User: The target is a DUF4439 domain-containing protein from Propionibacteriales: MTAGREALQRALAAEHAAVYGYGVVGGVLGEDSSLATTGYADHRGHRDRLIELIGADAVAAEPAYQLPFRVSNERQAERLGIEIEHRCAKVYAGVVSQTTGKHRMLAARSLAECAVRALDWGADPEPFPGLGD
The starting antibody Fv is: VH: DVQLVESGGGLVQPGGSRKLSCAASGFTFGEYNMHWVRQAPEKGLEWVAYIDQDSDITYYADTVKGRFTISRDNPKNTLFLQMTSLRSEDTAMYYCARSRLDDEIGIFGMDVWGAGTTVTVSS VL: DIQLTQSPASLAVSLGQRVTISCRASESLEFRDLNDLQWYQQKPGQPPKLLIYAASNLASGVPARFSGSGSGTDFSLNIHPVEEDDIAMYFCQQSFTAHDTFGGGTKLEIK

Here is the predicted structure of the unmutated complex.
């Protein structure tokens, strides 16, 4: 397995976790949150695209994920939205560094989308998305 | 009055099991997140476990993960801590505590605690 | 896990004096100008009692002579004027991460 293919698998694992996390976010914020609804749909779309690119060896989702903090109110759900997008951006930055061609372009676009969604959730702007803490 | 009452403590041998209960009254139990916190003799406080309102999410301290299970029965207003593979280091006063789910700030502490029940793990 | 370091470990003061207890977190507890740090009082033979939540908010029924301050990694509990009823252990606690942690505690004595 090449470094680029392993990077795609890590991105897929991150998207599986993101889909789970957005389920938690949506559960707290409800259907009225366009950020939660859009983010959930977008991460599912990225997940499906990565499965198609990787093929039969695509890593499966875990049954459930442990969150880095408790999410039981709106403030905590918004914080989780930021955390999901920051983690995904970091993973896609890794894919950019380890791929070329159309895989790199896809990863760069996904990275940019994660960075924009983090801002929409109210994160501080980052000059180098995916490369910070 | 808002009250939490722990029970089920006592003397147990190393490797043994024990199930603690915490009976809640005076408030709507299902609206609160619940905690177990322990305090070894003449020591500080150590958080043990957390459970949300609907039992969808639980967290455990690393010192007890895999050995302890937190659960709740909302219709019976009761919180539980199932302890297995007990060690001498588990000897402590065990408190149950509630935390609020929601308010304007979105940050709360554990605002009501029980009086505790003692578990002693000794040969 | 986030480590909370309290200082001093113990102190003795005269009635009416000011007490400041410090709590330092190994990581910032701040999100959107709110800090996920609590203070508890534990009198001998009793369970802990919530004093301060979110760094600076007084819990219901707590006298105004207790106050909390700080942000990020550095927090303080202030008691002024100290009364005999304040003989207790004091603990800080964070709920910023999934695993709560408590500080090691500060013992307050009057004399």
């Amino acid at each position: 397995m090449t470094a680029g293919r392993e990077a795609l698998q890590r991105a897929l694992a991150a998207e599986h976790a993101a889909v789970y996390g957005y389920g938690v976010v949506g559960g707290v914020l409800g259907e009225d949150s366009s950020l939660a609804t859009t983010g959930y749909a977008d991460h599912r779309g990225h997940r499906d695209r990565l499965i198609e690119l990787i093929g039969a060896d695509a890593v499966a989702a875990e049954p459930a994920y442990q969150l880095p903090f408790r999410v039981s109110n709106e403030r905590q759900a918004e914080r989780l939205g930021i955390e999901i997008e920051h983690r995904c951006a970091k993973v896609y930055a890794g894919v950019v560094s380890q791929t070329t061609g159309k895989h790199r372009m896809l990863a760069a676009r996904s990275l940019a989308e994660c960075a924009v969604r983090a801002l929409d959730w109210g994160a501080d702007p980052e000059p180098f998305p995916g490369l910070g803490d | 009055d808002v009250q939490l009452v722990e029970s089920g403590g006592g003397l147990v041998q190393p490797g043994g099991s024990r199930k603690l209960s915490c009976a809640a009254s005076g408030f709507t139990f299902g609206e609160y997140n619940m905690h177990w916190v322990r305090q070894a003799p003449e020591k500080g406080l150590e958080w043990v476990a957390y459970i949300d309102q609907d039992s969808d999410i639980t967290y455990y301290a690393d010192t007890v993960k895999g050995r302890f299970t937190i659960s709740r029965d909302n219709p019976k207003n009761t919180l539980f801590l199932q302890m297995t593979s007990l060690r001498s280091e588990d000897t402590a006063m065990y408190y149950c505590a509630r935390s609020r789910l929601d308010d304007e700030i979105g940050i709360f502490g554990m605002d009501v605690w029980g009086a505790g029940t003692t578990v002693t793990v000794s040969s | 896990d986030i480590q909370l370091t309290q200082s001093p470990a113990s102190l003795a003061v005269s009635l009416g004096q000011r007490v400041t207890i410090s709590c330092r977190a190994s990581e910032s507890l701040e999100f959107r100008d709110l800090n996920d740090l609590q203070w508890y009082q534990q009198k001998p033979g009793q369970p802990p009692k919530l004093l301060i939540y979110a760094a600076s908010n007084l819990a219901s029924g707590v006298p105004a002579r207790f106050s909390g301050s700080g942000s990020g990694t550095d927090f303080s509990l202030n008691i002024h004027p100290v009364e005999e009823d304040d003989i207790a252990m004091y603990f800080c606690q964070q709920s910023f991460t999934a695993h709560d942690t408590f500080g090691g505690g500060t013992k307050l004595e009057i004399k």
Where is the site?

Model: It spans the target's loop from Gln66 to Asn73, helical Arg75, Gln76, Glu78, Arg79 and Ile82, and Trp121 and Gly122. Numbering is sequential along each chain; binder residues carry VH or VL. Structures and the effects of replacements are all predicted, not measured. The starting design is the first reference.

User: VH Tyr50 packs against Arg70, VL Phe96 against Arg79, and VL Asp100 salt-bridges Arg70. Would VH Y50H with VL F96I and D100S disrupt binding?

Model: Yes, severely: the prediction finds no reliable pose. Loosening the hold on two arginines together may be too much.

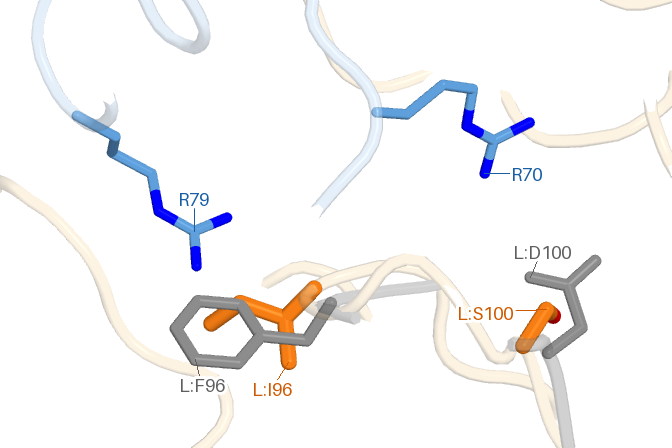
VL F96I and D100S near Arg70 and Arg79, with old side chains gray, new ones orange and target residues blue. The close-ups each come from a single predicted structure, whose polar contacts are dashed; the text follows the consensus of the predictions, so the two can differ.

User: VL Arg32 pairs with Glu78 and hydrogen-bonds Trp121's backbone; VL Leu34 lies against Arg75. Would VL R32Q, L34P and F96W hurt how this binder sticks?

Model: Yes, it's predicted to hurt badly, leaving placement uncertain. Glutamine cannot form the salt bridge, and proline may distort the loop.

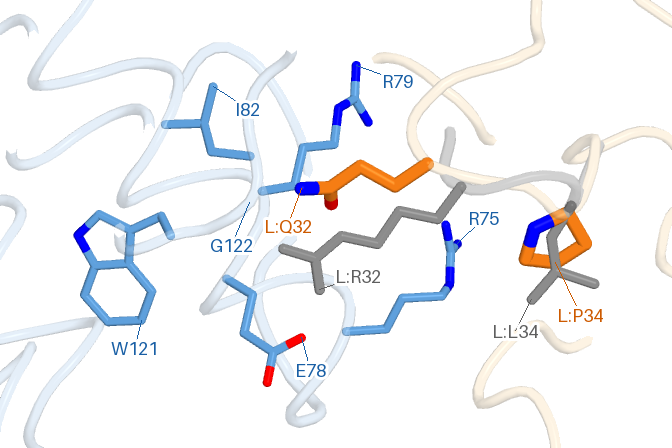
VL R32Q and L34P overlaid on the reference pose, near Arg75, Glu78 and Trp121.

User: VH Asp52 has no stable contact, and VH Thr58 grazes Gln66. Evaluate VH D52N and T58I with VL F96Y: better, worse or equivalent?

Model: Equivalent, as modelled. Neither new VH residue engages the target. VL Tyr96 keeps the packing and backbone hydrogen bond to Arg79, probably because the ring survives.

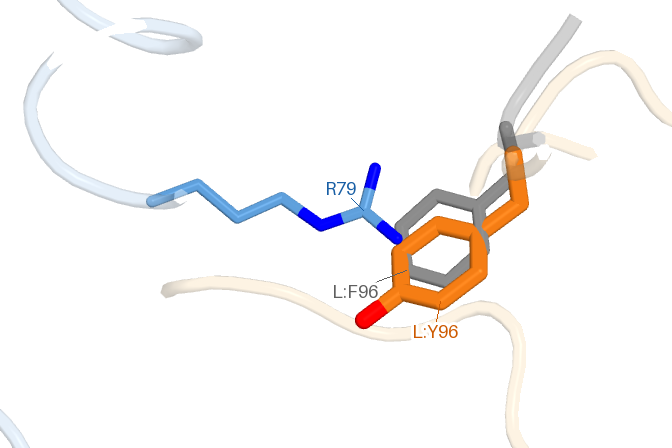
VL F96Y beside Arg79.

User: Would VL L34F, F96L and D100Y, at the contacts with Arg75, Arg79 and Arg70 respectively, disrupt binding?

Model: Yes, heavy disruption is predicted, with no dependable pose. Leucine lacks a flat face for Arg79, which may contribute.

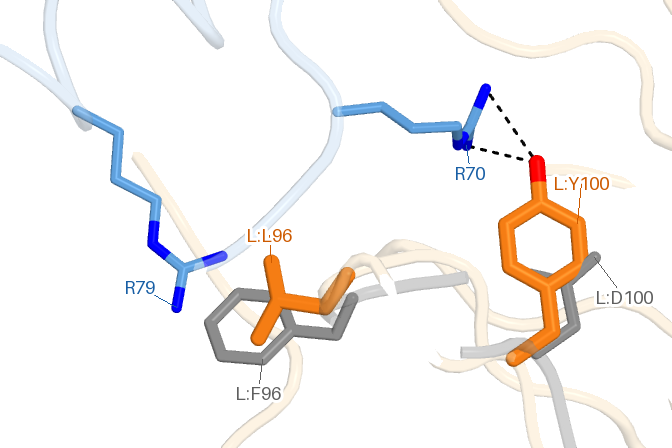
VL F96L and D100Y near Arg70 and Arg79.

User: VL Phe31 rests on Arg75, Arg79 and Ile82, while VL Ser95 brushes Arg70. Would VL F31P and S95P hurt?

Model: Yes, greatly, in a model that cannot place the binder confidently. The prolines remove a broad ring and probably strain two loops.

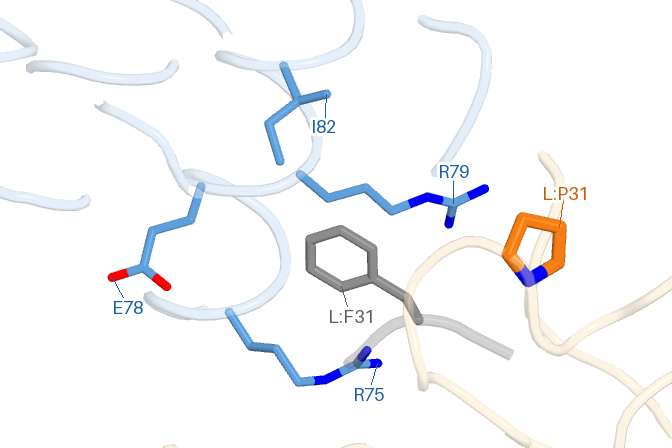
VL F31P overlaid on the reference pose, near Arg75, Arg79 and Ile82.

User: VH His35 only skims Arg70. How does VH H35A rate alongside VL L34Y and D100Y?

Model: Predicted equivalent. VL Tyr34 packs on Arg75, which gains VL Arg32 as a neighbor and loses VH Ile107. VL Tyr100 hardly reaches Arg70, so that salt bridge seems dispensable here.

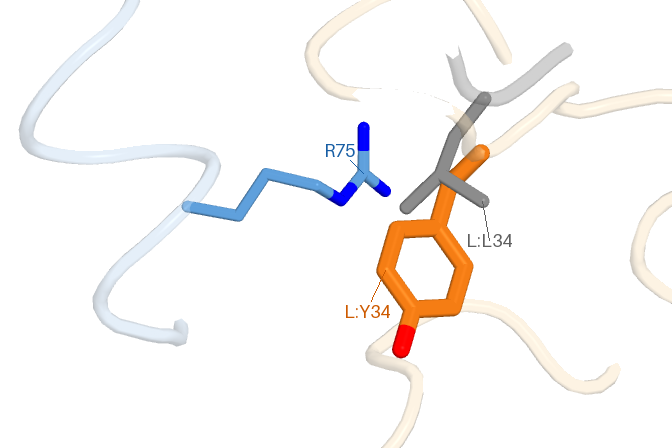
VL L34Y beside Arg75.

User: VH Tyr59 packs against Gln66 and Arg70 and hydrogen-bonds Leu67's backbone; VH Gly106's backbone bonds to Asn73. Would VH Y59M and G106Q with VL R32Y disrupt binding?

Model: Yes, the prediction is far worse, without a credible pose. Losing both a tyrosine anchor and the Glu78 pairing could explain it.

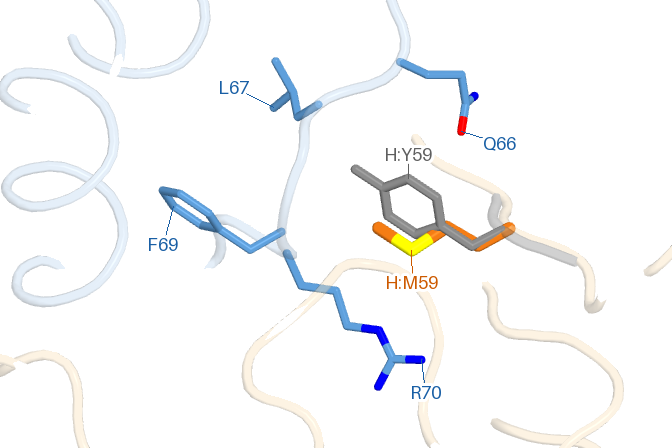
VH Y59M overlaid on the reference pose, near Gln66, Leu67 and Arg70.

User: VH Asn33 grazes Ser72, and VL Thr97 grazes Pro68, Phe69 and Arg70. Would VH N33Q and Y50E with VL T97M hurt?

Model: Yes, it's expected to hurt considerably, and no pose is convincing. Glutamate complements Arg70's charge, but perhaps cannot substitute for a ring's packing.

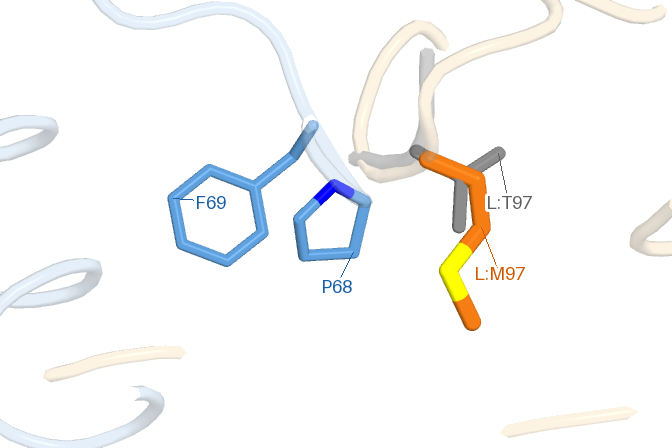
VL T97M overlaid on the reference pose, near Pro68 and Phe69.

User: VH Gly30 makes no lasting contact. Is VH G30S with VL F96Y better, worse or equivalent?

Model: Equivalent in the prediction. VH Ser30 stays unengaged and VL Tyr96 preserves the Arg79 contacts. VH Tyr59's bond to Leu67 disappears without evident cost.

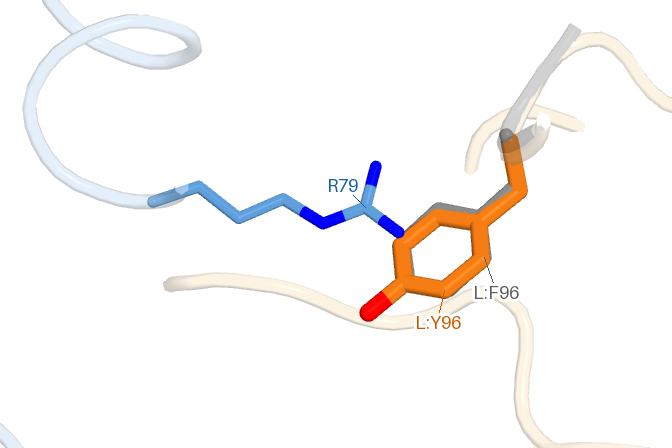
VL F96Y next to Arg79.

User: VH Asp102 lightly touches Asn73. Would VH Y59L and D102N with VL L34F disrupt binding?

Model: Yes, predicted binding is weaker. VL Phe34 still meets Arg75, though VH Ile107 no longer does, and VL Ser95 gains a hydrogen bond to Arg70. VH Leu59 keeps Arg70 but loses Gln66 and Leu67, a plausible cause.

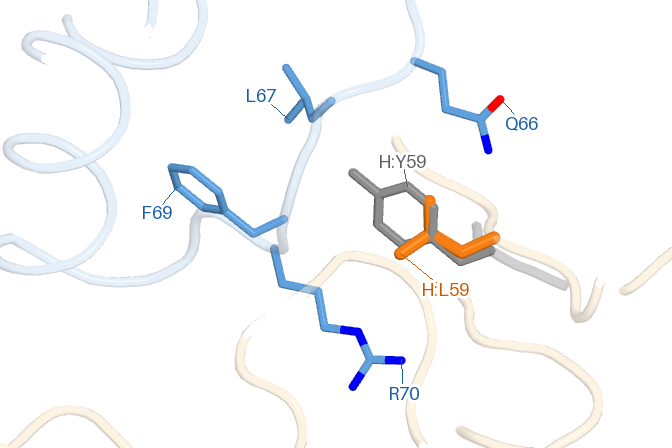
VH Y59L near Gln66, Leu67 and Arg70.

User: VH Leu101 just brushes Ser72. Would VH L101D with VL L34Y and F96Y hurt?

Model: No, the prediction says it should help, actually, and this becomes the reference. VH Asp101 hydrogen-bonds Ser72, and the tyrosines hold Arg75 and Arg79, although VH Ile107's packing goes. Both tyrosines appear in earlier neutral designs, which suggests the aspartate matters without isolating it.

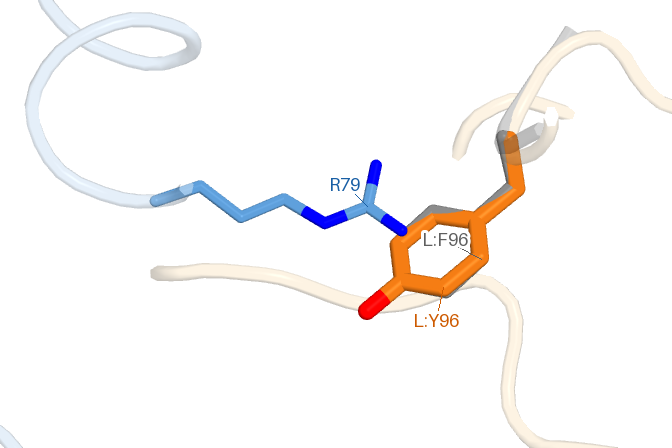
VL F96Y alongside Arg79.

User: Evaluate VL F31Y and R32I, where the old residues cover the helix from Arg75 to Ile82 and reach Trp121.

Model: A much worse binder is predicted, with no trustworthy pose. Tyrosine keeps the ring, so suspicion falls on isoleucine, which cannot pair with Glu78.

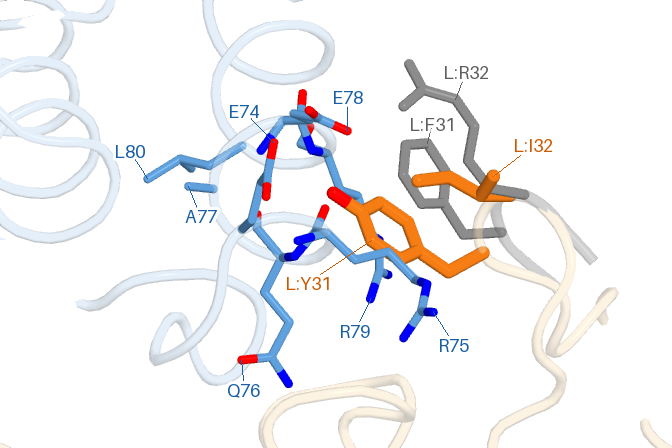
VL F31Y and R32I overlaid on the reference pose, near Arg75, Glu78 and Arg79.

User: Now VH Thr58's backbone bonds to Gln66, VH Tyr59 holds Gln66 and Leu67, and VH Asp101 bonds to Ser72. Would VH T58Y, Y59L and D101K disrupt binding?

Model: Yes, drastically; the modelled placement is unreliable. The Leu67 bond loses its tyrosine, and lysine is probably unwelcome near so many arginines.

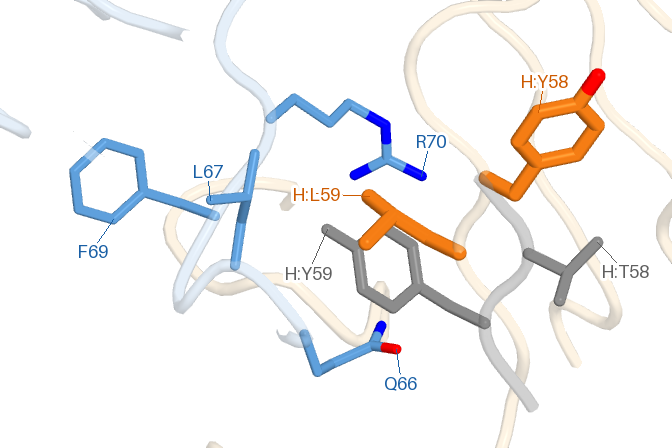
VH T58Y and Y59L near Gln66, Leu67 and Arg70.

User: VH Asn33 now skims Arg70; VH Phe108 and VL His99 lack steady contacts. Would VH N33Q and F108E with VL H99P hurt?

Model: No, it's predicted to help, making this the reference. VH Glu108 salt-bridges Arg75 and hydrogen-bonds Asn73, while VH Gln33 grazes Ser72 and VL Pro99 stays unengaged. VH Tyr59 adds a bond to Phe69's backbone, VL Tyr96 another to Arg79, and VL Phe31 reaches Glu78. The charge pairing is a likely contributor.

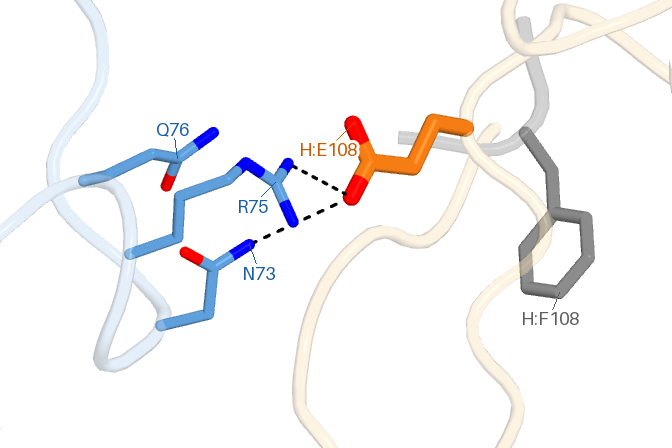
VH F108E near Asn73, Arg75 and Gln76.

User: VH Asp102 grazes Ser72 and Asn73; VH Tyr50 and VL Arg32 retain their original partners. How do VH Y50W and D102N with VL R32Y compare?

Model: Far worse, as computed, with no settled pose. The Glu78 partner is gone again, and tryptophan may crowd Arg70.

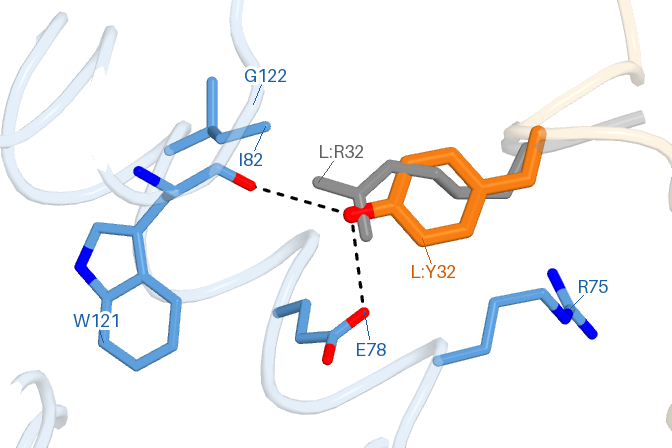
VL R32Y near Arg75, Glu78 and Trp121.

User: VH Ile105 has no regular contact, and VL Ala98 shares a backbone hydrogen bond with Pro68. Would VH I105T with VL A98V disrupt binding?

Model: No, it enhances predicted binding and becomes the reference. VL Val98 keeps that bond and packs against Phe69 and Arg70, probably filling spare room. VH Thr105 stays unengaged, though an indirect effect is possible.

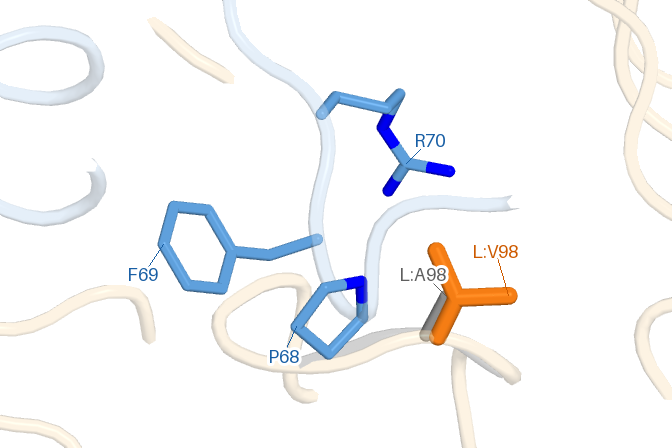
VL A98V near Pro68, Phe69 and Arg70.

User: Which design is best overall?

Model: This last one, predicted to bind far better than the start. It carries VH N33Q, L101D, I105T and F108E with VL L34Y, F96Y, A98V and H99P: VH: DVQLVESGGGLVQPGGSRKLSCAASGFTFGEYQMHWVRQAPEKGLEWVAYIDQDSDITYYADTVKGRFTISRDNPKNTLFLQMTSLRSEDTAMYYCARSRDDDETGIEGMDVWGAGTTVTVSS VL: DIQLTQSPASLAVSLGQRVTISCRASESLEFRDYNDLQWYQQKPGQPPKLLIYAASNLASGVPARFSGSGSGTDFSLNIHPVEEDDIAMYFCQQSYTVPDTFGGGTKLEIK

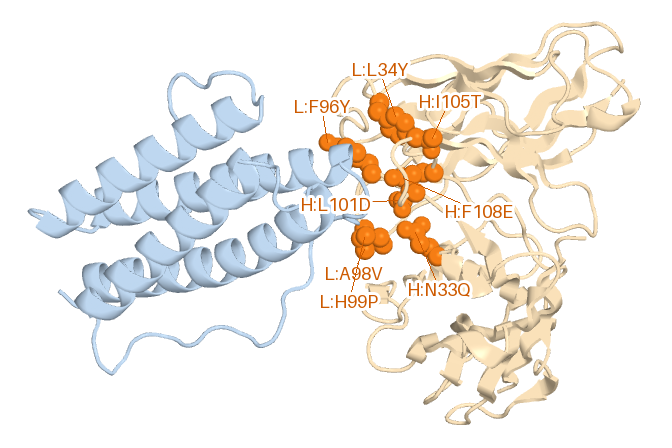
The final complex, target pale blue and binder pale orange, with changed side chains as orange spheres.

User: What does this target want from a binder?

Model: The predictions favor rings and acids around its arginines. Arg70 takes VH Tyr50 and Tyr59, VL Val98 and the apparently less essential VL Asp100. Arg75 takes VL Phe31, Tyr34 and Asp36 plus VH Glu108; Arg79 takes VL Phe31 and phenylalanine or tyrosine at VL 96. Ser72 suits an acceptor such as VH Asp101, while Glu78 calls for the positive VL Arg32.

They disfavor replacing VL Arg32 or VH Tyr50 or Tyr59, prolines at VL 31, 34 or 95, and lysine at VH 101. Since replacements always come in groups, each individual preference remains an inference.